# Fitting a minibinder to an Xcc1710-like domain

How do you grip a surface that mixes oily side chains with charged ones? Burying the oily groups is favorable, but any charge or backbone amide that loses its water needs a new partner. That is the problem posed by the Xcc1710-like domain-containing protein from Burkholderiales, at a site where a loop, a short helix and beta strands meet.

The target sequence: MKFQPDLPEGTNIIHAVTRTQVSVNGQPHTSSVLVPGHAPLTAWAPATMEELTANHIAEILPFKPELVILGSGPALRFAHPSVLRPLIDAGIGVETMDTPAACRTYNVLMSEGRKVLAALIIHP

The starting minibinder: SEEEIDRLLKKEFGASADERAFFIRQYGNLEGSDREQFLREFKEWFNISDEDYEEILKVLEKMQ

Predicted starting complex, target first:
């Protein structure tokens, strides 16, 4: 009998990342996605950091994460604080890095039991 | 110090308290070339003069 790692219901694990996709729970995602630790994934509209708006960031709030890891795509870009305002005003920490680094950081934080959400920009 | 950079950010470009807190947090969590990129993008966002930017860098250097 062969044992496979279990993926508990409601727990999201990022398995792989390339320039154009992120594999979450064994499924490829080729467009931007919100990855909460213990809730279903949500499609996310911004395809680039330039498209990112405060309204997009506000979509994170219902998940009530303690920390958001913002993946900026294949290259590191930062968002103006006015864009991140909804998280800042809610007292939710946000750390920006490129999407590959965000995926690795998300997995580490999840293994430590942190309530984290990865907001991943994926270039189509 | 963080108090020193907070005062400078307020003085030099009138950043709100929230914007200054965001800067300090993001800067503190970065290293190396990522930190340099953050500073360049920050300078552009607020149209910080070269002179003011050099002053900010001097304060940040003391924090290191």
């Amino acid at each position: 009998m062969k044992f496979q790692p279990d993926l508990p219901e409601g727990t999201n694990i990022i398995h792989a990342v390339t320039r154009t996709q992120v594999s979450v729970n064994g499924q490829p995602h080729t467009s931007s996605v919100l990855v909460p630790g213990h809730a279903p994934l949500t499609a996310w509209a911004p395809a680039t950091m330039e498209e990112l708006t405060a309204n997009h960031i506000a979509e994170i709030l219902p998940f009530k994460p303690e920390l958001v890891i913002l993946g900026s795509g294949p290259a590191l870009r930062f968002a103006h604080p006015s864009v991140l305002r909804p998280l800042i005003d809610a007292g939710i920490g946000v750390e920006t890095m490129d999407t590959p680094a965000a995926c690795r950081t998300y997995n580490v934080l999840m293994s430590e039991g942190r309530k984290v959400l990865a907001a991943l920009i994926i270039h189509p | 110090s963080e108090e020193e950079i907070d005062r400078l950010l307020k003085k030099e470009f009138g950043a709100s308290a929230d914007e200054r807190a965001f800067f300090i947090r993001q800067y503190g969590n970065l290293e190396g070339s990522d930190r340099e990129q953050f500073l360049r993008e920050f300078k552009e966002w607020f149209n910080i003069s070269d002179e003011d930017y050099e002053e900010i860098l001097k304060v940040l250097e003391k924090m290191q």

Every structure and binding effect here comes from computation, and none has been measured. Each round alters the running best, and changes carry forward only if they improve on it. The binder has 64 residues, so any higher residue number belongs to the target.

## The faces of helices 2 and 3

What happens on changing binder glutamine 37 to tryptophan? The starting design has no reliable placement on the target, so its contacts are unknown. The result is a predicted loss, and with the variant also unplaced, the cause is unclear.

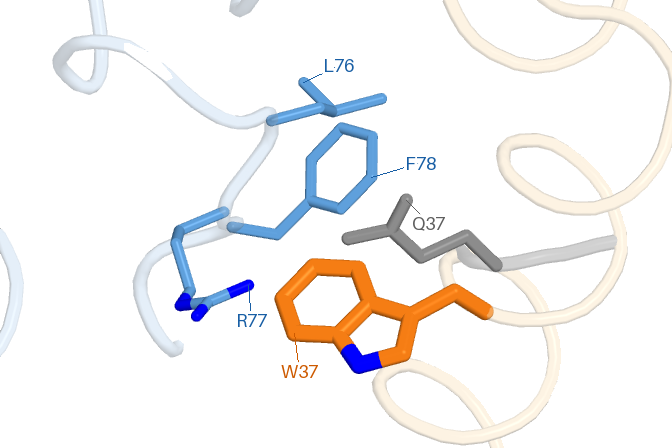
Glutamine 37 to tryptophan, with the old side chain gray, the new one orange, and target Leu76, Arg77 and Phe78 blue. Throughout, dashed lines are the polar contacts of just the one model drawn; the description keeps to bonds found in a majority of the models.

What about its neighbor on helix 3, phenylalanine 38 to leucine? The prediction is about the same, so phenylalanine stays. Leu38 does rest against target Phe78, suggesting that a smaller hydrophobic group can meet that ring.

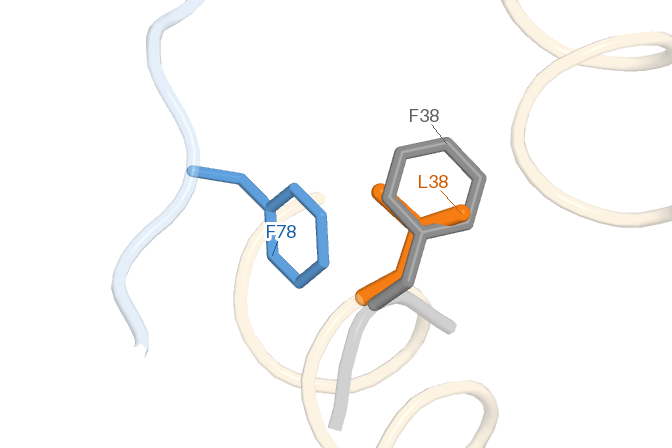
Phenylalanine 38 to leucine, beside target Phe78.

On helix 2, does changing phenylalanine 22 to methionine matter? Hardly, by the score. Trading a ring for a flexible chain leaves the binder's position unresolved, and the change is dropped.

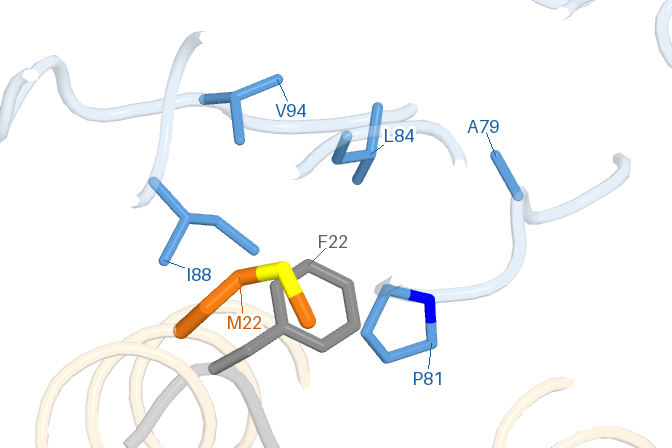
Phenylalanine 22 to methionine, with target Pro81, Leu84, Ile88 and Val94.

How does the binder take aspartate 18 to histidine, phenylalanine 22 to tryptophan, phenylalanine 38 to tyrosine and tryptophan 45 to glutamine together? It is predicted to bind worse. No dependable interface emerges to show why.

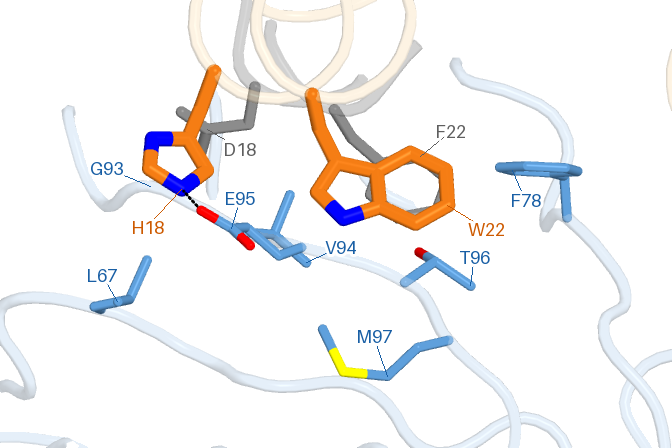
Phenylalanine 22 to tryptophan and aspartate 18 to histidine near target Phe78, Val94 and Glu95, with the old binder overlaid on the new pose.

And glutamate 19 to glutamine, arginine 25 to tyrosine and glutamate 41 to leucine? This variant is inferior by the score. Three charges disappear, but the docking is too uncertain to tell whether they matter.

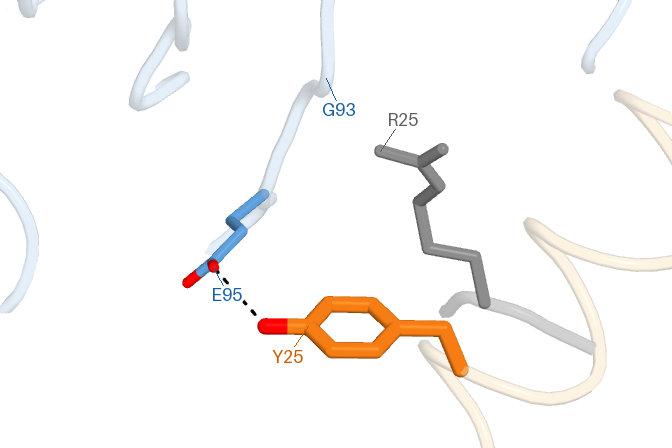
Arginine 25 to tyrosine, near target Gly93 and Glu95.

What if the only change is glutamate 19 to aspartate? That brings a predicted gain and a new running best. The binder now has a defined position, with Asp19 forming a salt bridge to target Arg85. Aspartate carries the same charge on a shorter arm, which may hold it more steadily against the arginine.

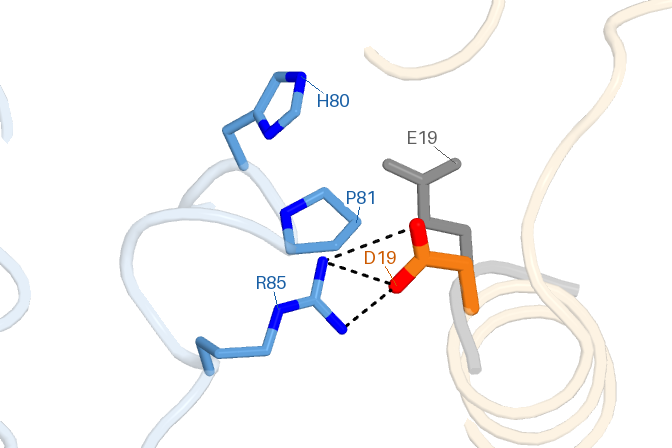
Glutamate 19 to aspartate, with target His80, Pro81 and Arg85.

## Helix 3 and the target's loop

In this pose, binder Asp34 touches target Leu76, while Phe38 and Glu41 lie against target Phe78, with Glu41 also hydrogen bonding to its backbone. What comes of aspartate 34 to alanine, phenylalanine 38 to tryptophan and glutamate 41 to isoleucine? A large predicted loss follows, and the pose becomes uncertain. Isoleucine's side chain cannot hydrogen bond and tryptophan may crowd the loop, though these effects cannot be separated.

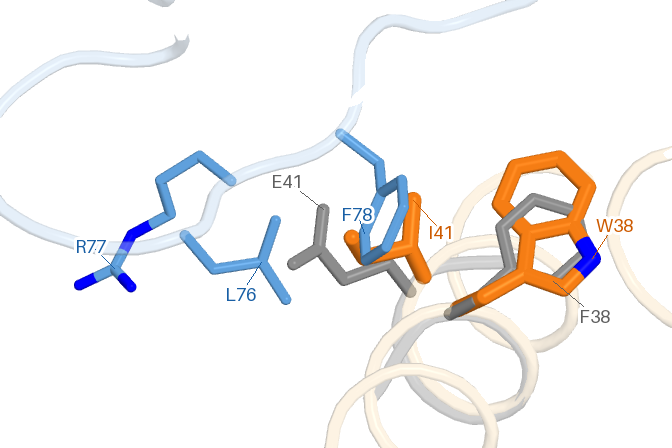
Glutamate 41 to isoleucine and phenylalanine 38 to tryptophan, overlaid on the earlier pose beside target Leu76, Arg77 and Phe78.

Binder Trp45 spans target Phe78, Ala79, His80 and Pro81, Phe38 meets Phe78, and Gln26 hydrogen bonds to the backbone of target Val94. How do glutamine 26 to threonine, phenylalanine 38 to methionine and tryptophan 45 to threonine fare? The variant is far less likely to bind, by the model, and has no clear placement. Threonine is probably too short to replace either glutamine's reach or tryptophan's broad face.

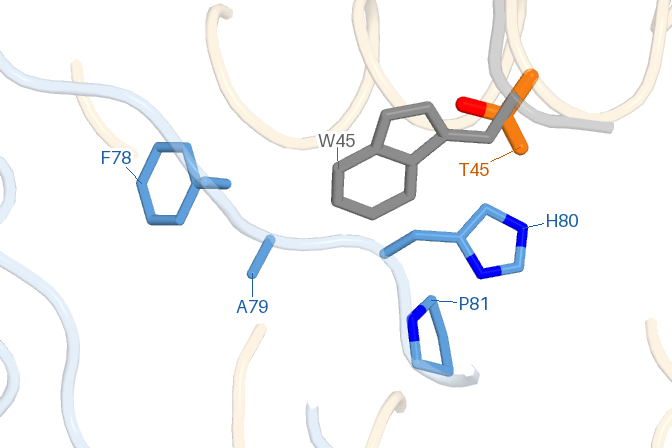
Tryptophan 45 to threonine, overlaid on the earlier pose against target Phe78, Ala79, His80 and Pro81.

What about phenylalanine 22 to tryptophan, aspartate 34 to tyrosine, glutamine 37 to isoleucine and phenylalanine 38 to methionine? Phe22 sits on target Pro81, Leu84 and Ile88. The other three cover Leu76 and Phe78 between them, with Gln37 hydrogen bonding to the Leu76 backbone. Predicted binding is much worse, and the docking is no longer reliable. Added bulk and the loss of glutamine's amide are both plausible causes.

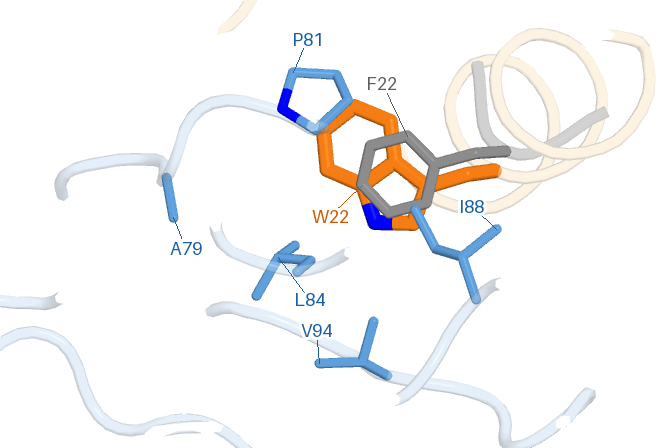
Phenylalanine 22 to tryptophan, with target Pro81, Leu84, Ile88 and Val94.

## Helix 2 and the target's strand

Binder Asn29 only grazes target Glu95. What does asparagine 29 to serine do? The design is predicted to bind better and becomes the running best. Ser29 settles against Glu95, Phe22 reaches target Val94, and Arg25 meets target Leu67 and Gly93. In exchange, Phe22 leaves Pro81, and the hydrogen bonds from Gln26 to Val94 and from Glu41 to Phe78 disappear. The smaller side chain may let helix 2 sit closer to the strand.

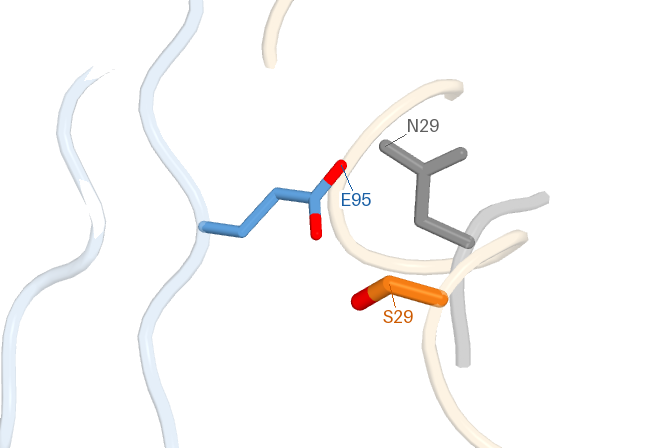
Asparagine 29 to serine, beside target Glu95.

Binder Arg25 now forms a salt bridge with Glu95, which Ser29 also touches. Gln26 lies against target Phe78, Glu95 and Thr96, hydrogen bonding to both the backbone and side chain of Thr96. What follows from arginine 25 to valine, glutamine 26 to histidine and serine 29 to glutamine? The predicted loss is large, with no trustworthy pose. Valine cannot pair with a charge, and the other changes may disturb the close polar fit.

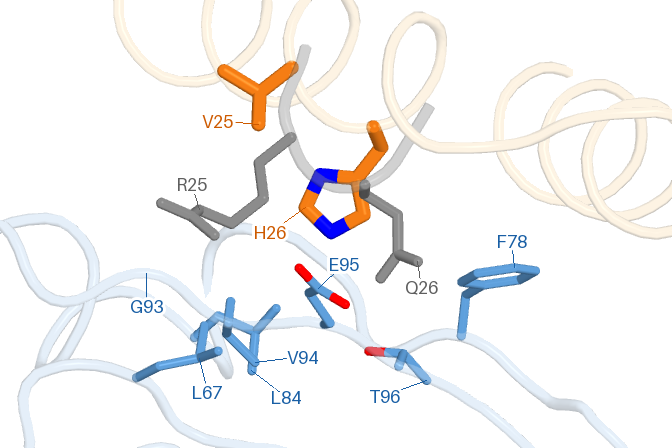
Glutamine 26 to histidine and arginine 25 to valine, with target Phe78, Gly93, Glu95 and Thr96.

How about aspartate 6 to glutamine, phenylalanine 22 to histidine and glutamate 54 to glutamine? Of these, only Phe22 steadily touches the target, at Leu84, Ile88 and Val94. The variant is superior by the score, and all three changes carry forward. His22 keeps only Ile88, Arg25 loses Leu67, and neither new glutamine finds a partner, so the contacts do not explain the gain.

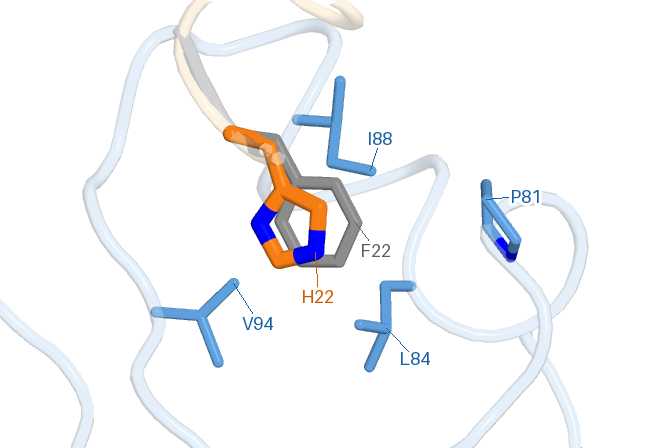
Phenylalanine 22 to histidine, with target Pro81, Leu84, Ile88 and Val94.

## Around target Phe78 and Pro81

Binder Arg20, Phe42 and Glu44 make no lasting contact with the target. Do arginine 20 to glutamine, phenylalanine 42 to tyrosine and glutamate 44 to lysine make a difference? By the model, this design is more likely to bind, and it takes over as the running best. Tyr42 reaches target Pro81, although Glu41 eases off Phe78, Phe46 leaves His80, and Asp18 nears the like charge of target Asp89. Aromatic rings pack well against proline, so Tyr42 may help, but the credit belongs to the set.

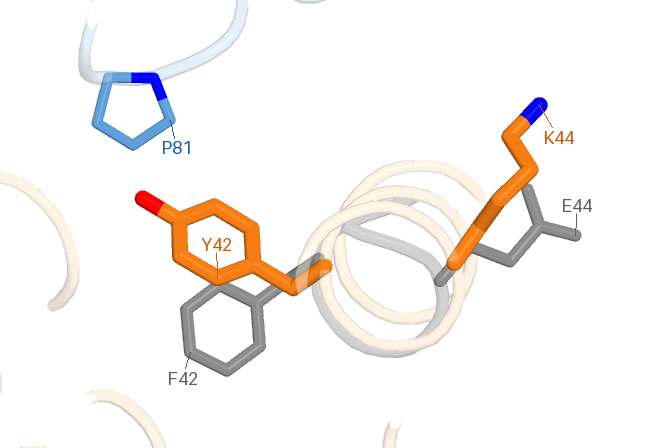
Phenylalanine 42 to tyrosine and glutamate 44 to lysine, with target Pro81.

What of glutamine 26 to aspartate, leucine 30 to isoleucine and glutamate 41 to proline? Gln26 bonds to target Thr96, Leu30 leans on Phe78, and Glu41 just brushes that residue. The result is far inferior by the score and cannot be placed with confidence. Aspartate would bring a negative charge near target Glu95, and proline may distort helix 3.

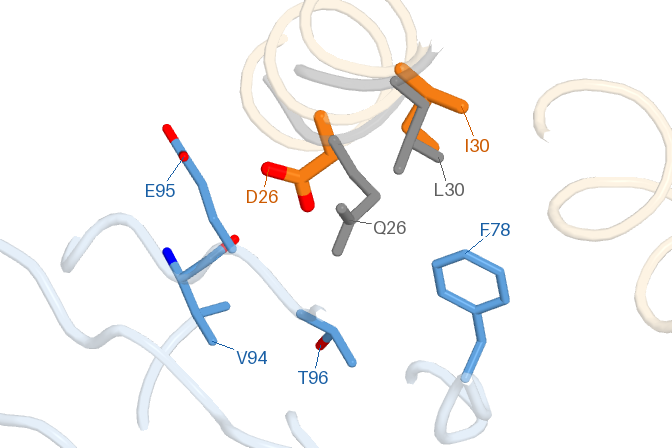
Glutamine 26 to aspartate and leucine 30 to isoleucine, overlaid on the earlier pose near target Phe78, Glu95 and Thr96.

Where do phenylalanine 38 to glutamine, glutamate 41 to methionine, lysine 44 to serine and glutamine 54 to glutamate lead? Only Phe38 and, faintly, Glu41 touch the target, both at Phe78. The variant is predicted to bind far worse, and its position is uncertain. A polar amide at 38 may be a poor neighbor for the target's ring, though this round does not isolate it.

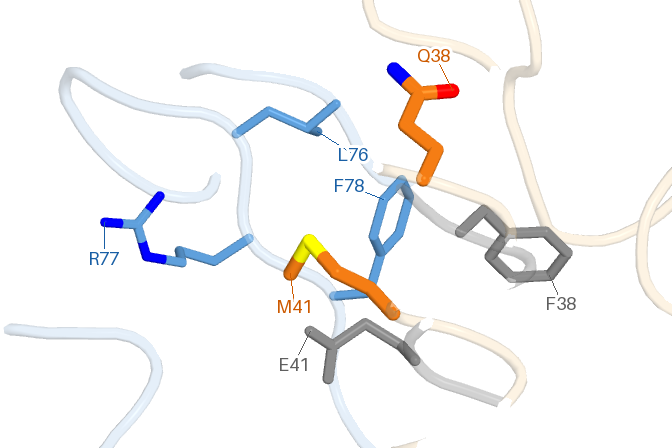
Glutamate 41 to methionine and phenylalanine 38 to glutamine, overlaid on the earlier pose beside target Leu76, Arg77 and Phe78.

## The target's helix and the surrounding surface

Binder Asp18 rests on target Ile88 near Asp89, while Ser1, Ala15 and Ser33 have no steady target partner. What happens with serine 1 to glycine, alanine 15 to leucine, aspartate 18 to glycine and serine 33 to glycine? Together they give a predicted gain and join the running best. Gly18 only skims Ile88, the other three still make no steady contact, and His22 picks up target Leu84 and Val94. Relief of the repulsion between the aspartates is one plausible contributor.

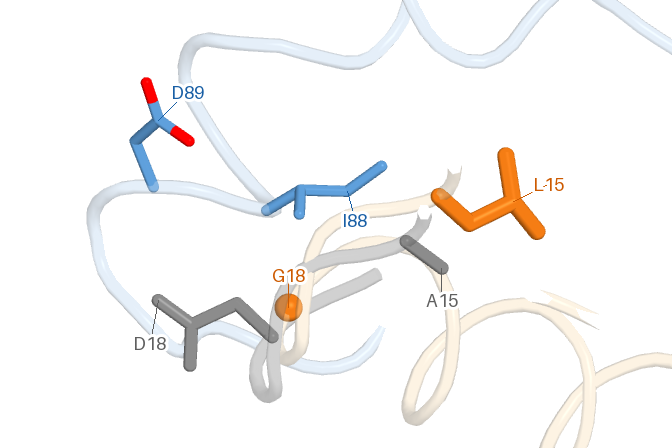
Aspartate 18 to glycine and alanine 15 to leucine, with target Ile88 and Asp89.

How does the design respond to aspartate 19 to tyrosine, leucine 30 to aspartate and tyrosine 42 to arginine? The old residues meet target Arg85, Phe78 and Pro81, respectively. Binding becomes much less likely, by the model, with no settled pose. The likely costs are a missing salt bridge and new charges facing nonpolar surfaces.

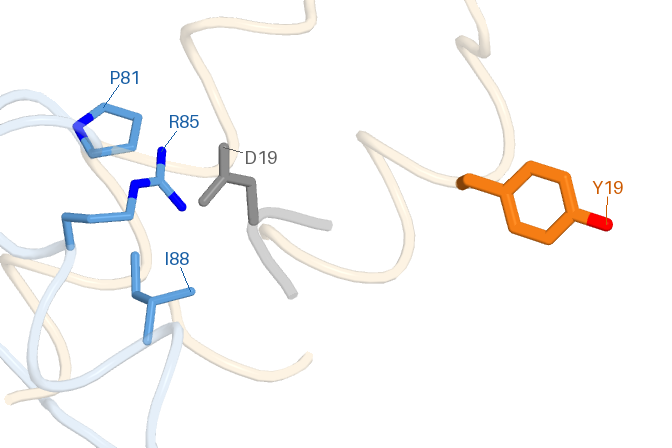
Aspartate 19 to tyrosine, overlaid on the earlier pose near target Pro81, Arg85 and Ile88.

Binder Lys11, on helix 1, has no consistent target contact. Does reversing its charge, lysine 11 to glutamate, register? Predicted binding is essentially unchanged, and lysine stays. Glu11 finds no partner either, which probably explains the indifference.

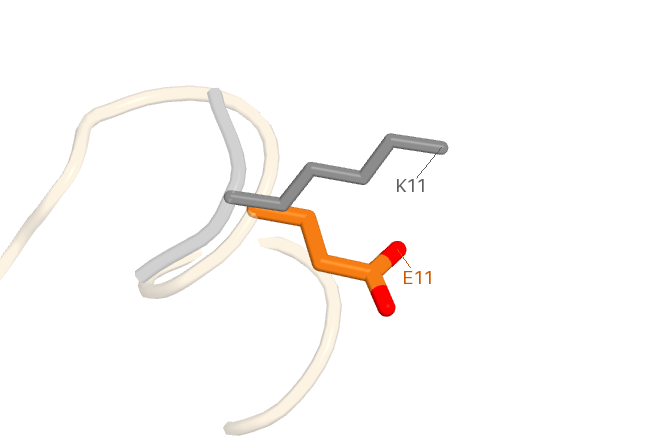
Lysine 11 to glutamate, with no target residue close enough to draw.

And glycine 18 to tyrosine, arginine 25 to tyrosine, phenylalanine 38 to valine and tryptophan 45 to glutamine? Gly18 skims target Ile88, Arg25 lies on Gly93 and pairs with Glu95, Phe38 meets Phe78, and Trp45 covers Phe78 through Pro81. This brings a large predicted loss and leaves the docking unresolved. Giving up a salt bridge and two aromatic contacts at once probably removes too much of the interface.

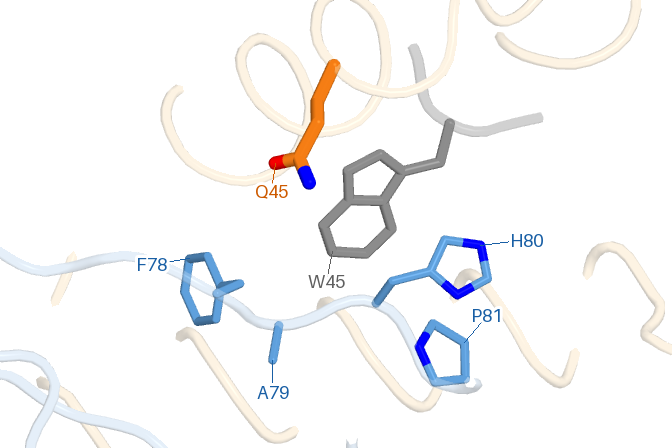
Tryptophan 45 to glutamine, overlaid on the earlier pose against target Phe78, Ala79, His80 and Pro81.

## The whole interface

The overall best is the design from the round that introduced Gly18, and it is predicted to bind far better than the start. It carries Gly1, Gln6, Leu15, Gly18, Asp19, Gln20, His22, Ser29, Gly33, Tyr42, Lys44 and Gln54.

Its sequence: GEEEIQRLLKKEFGLSAGDQAHFIRQYGSLEGGDREQFLREYKKWFNISDEDYQEILKVLEKMQ

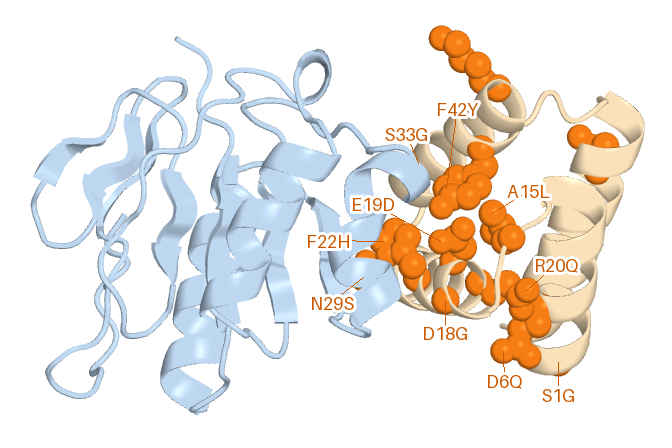
The final complex, with the target pale blue, the binder pale orange and side chains that differ from the start as orange spheres.

The predictions favor a hydrophobic cradle for the target's loop. Binder Leu30, Phe38 and Trp45 surround target Phe78, and the rings of Trp45 and Tyr42 cover Pro81. Glutamines supply hydrogen bonds alongside, from binder Gln26 to target Thr96 and from Gln37 to the backbone of Leu76, a residue that Asp34 also touches.

Along helix 2, they favor matched charges: a short acid at 19 for target Arg85, and arginine at 25 for target Glu95. A small serine suits position 29, and a modest ring at 22 fits against target Leu84, Ile88 and Val94. Only Asp19 and Ser29 earn their predicted gains as single changes.

The warnings come mostly from combined changes and are less certain. The predictions argue against shrinking Trp45, replacing Gln26 or Gln37, breaking either salt bridge, making positions 30 or 38 polar, or placing an acid next to target Asp89 or Glu95.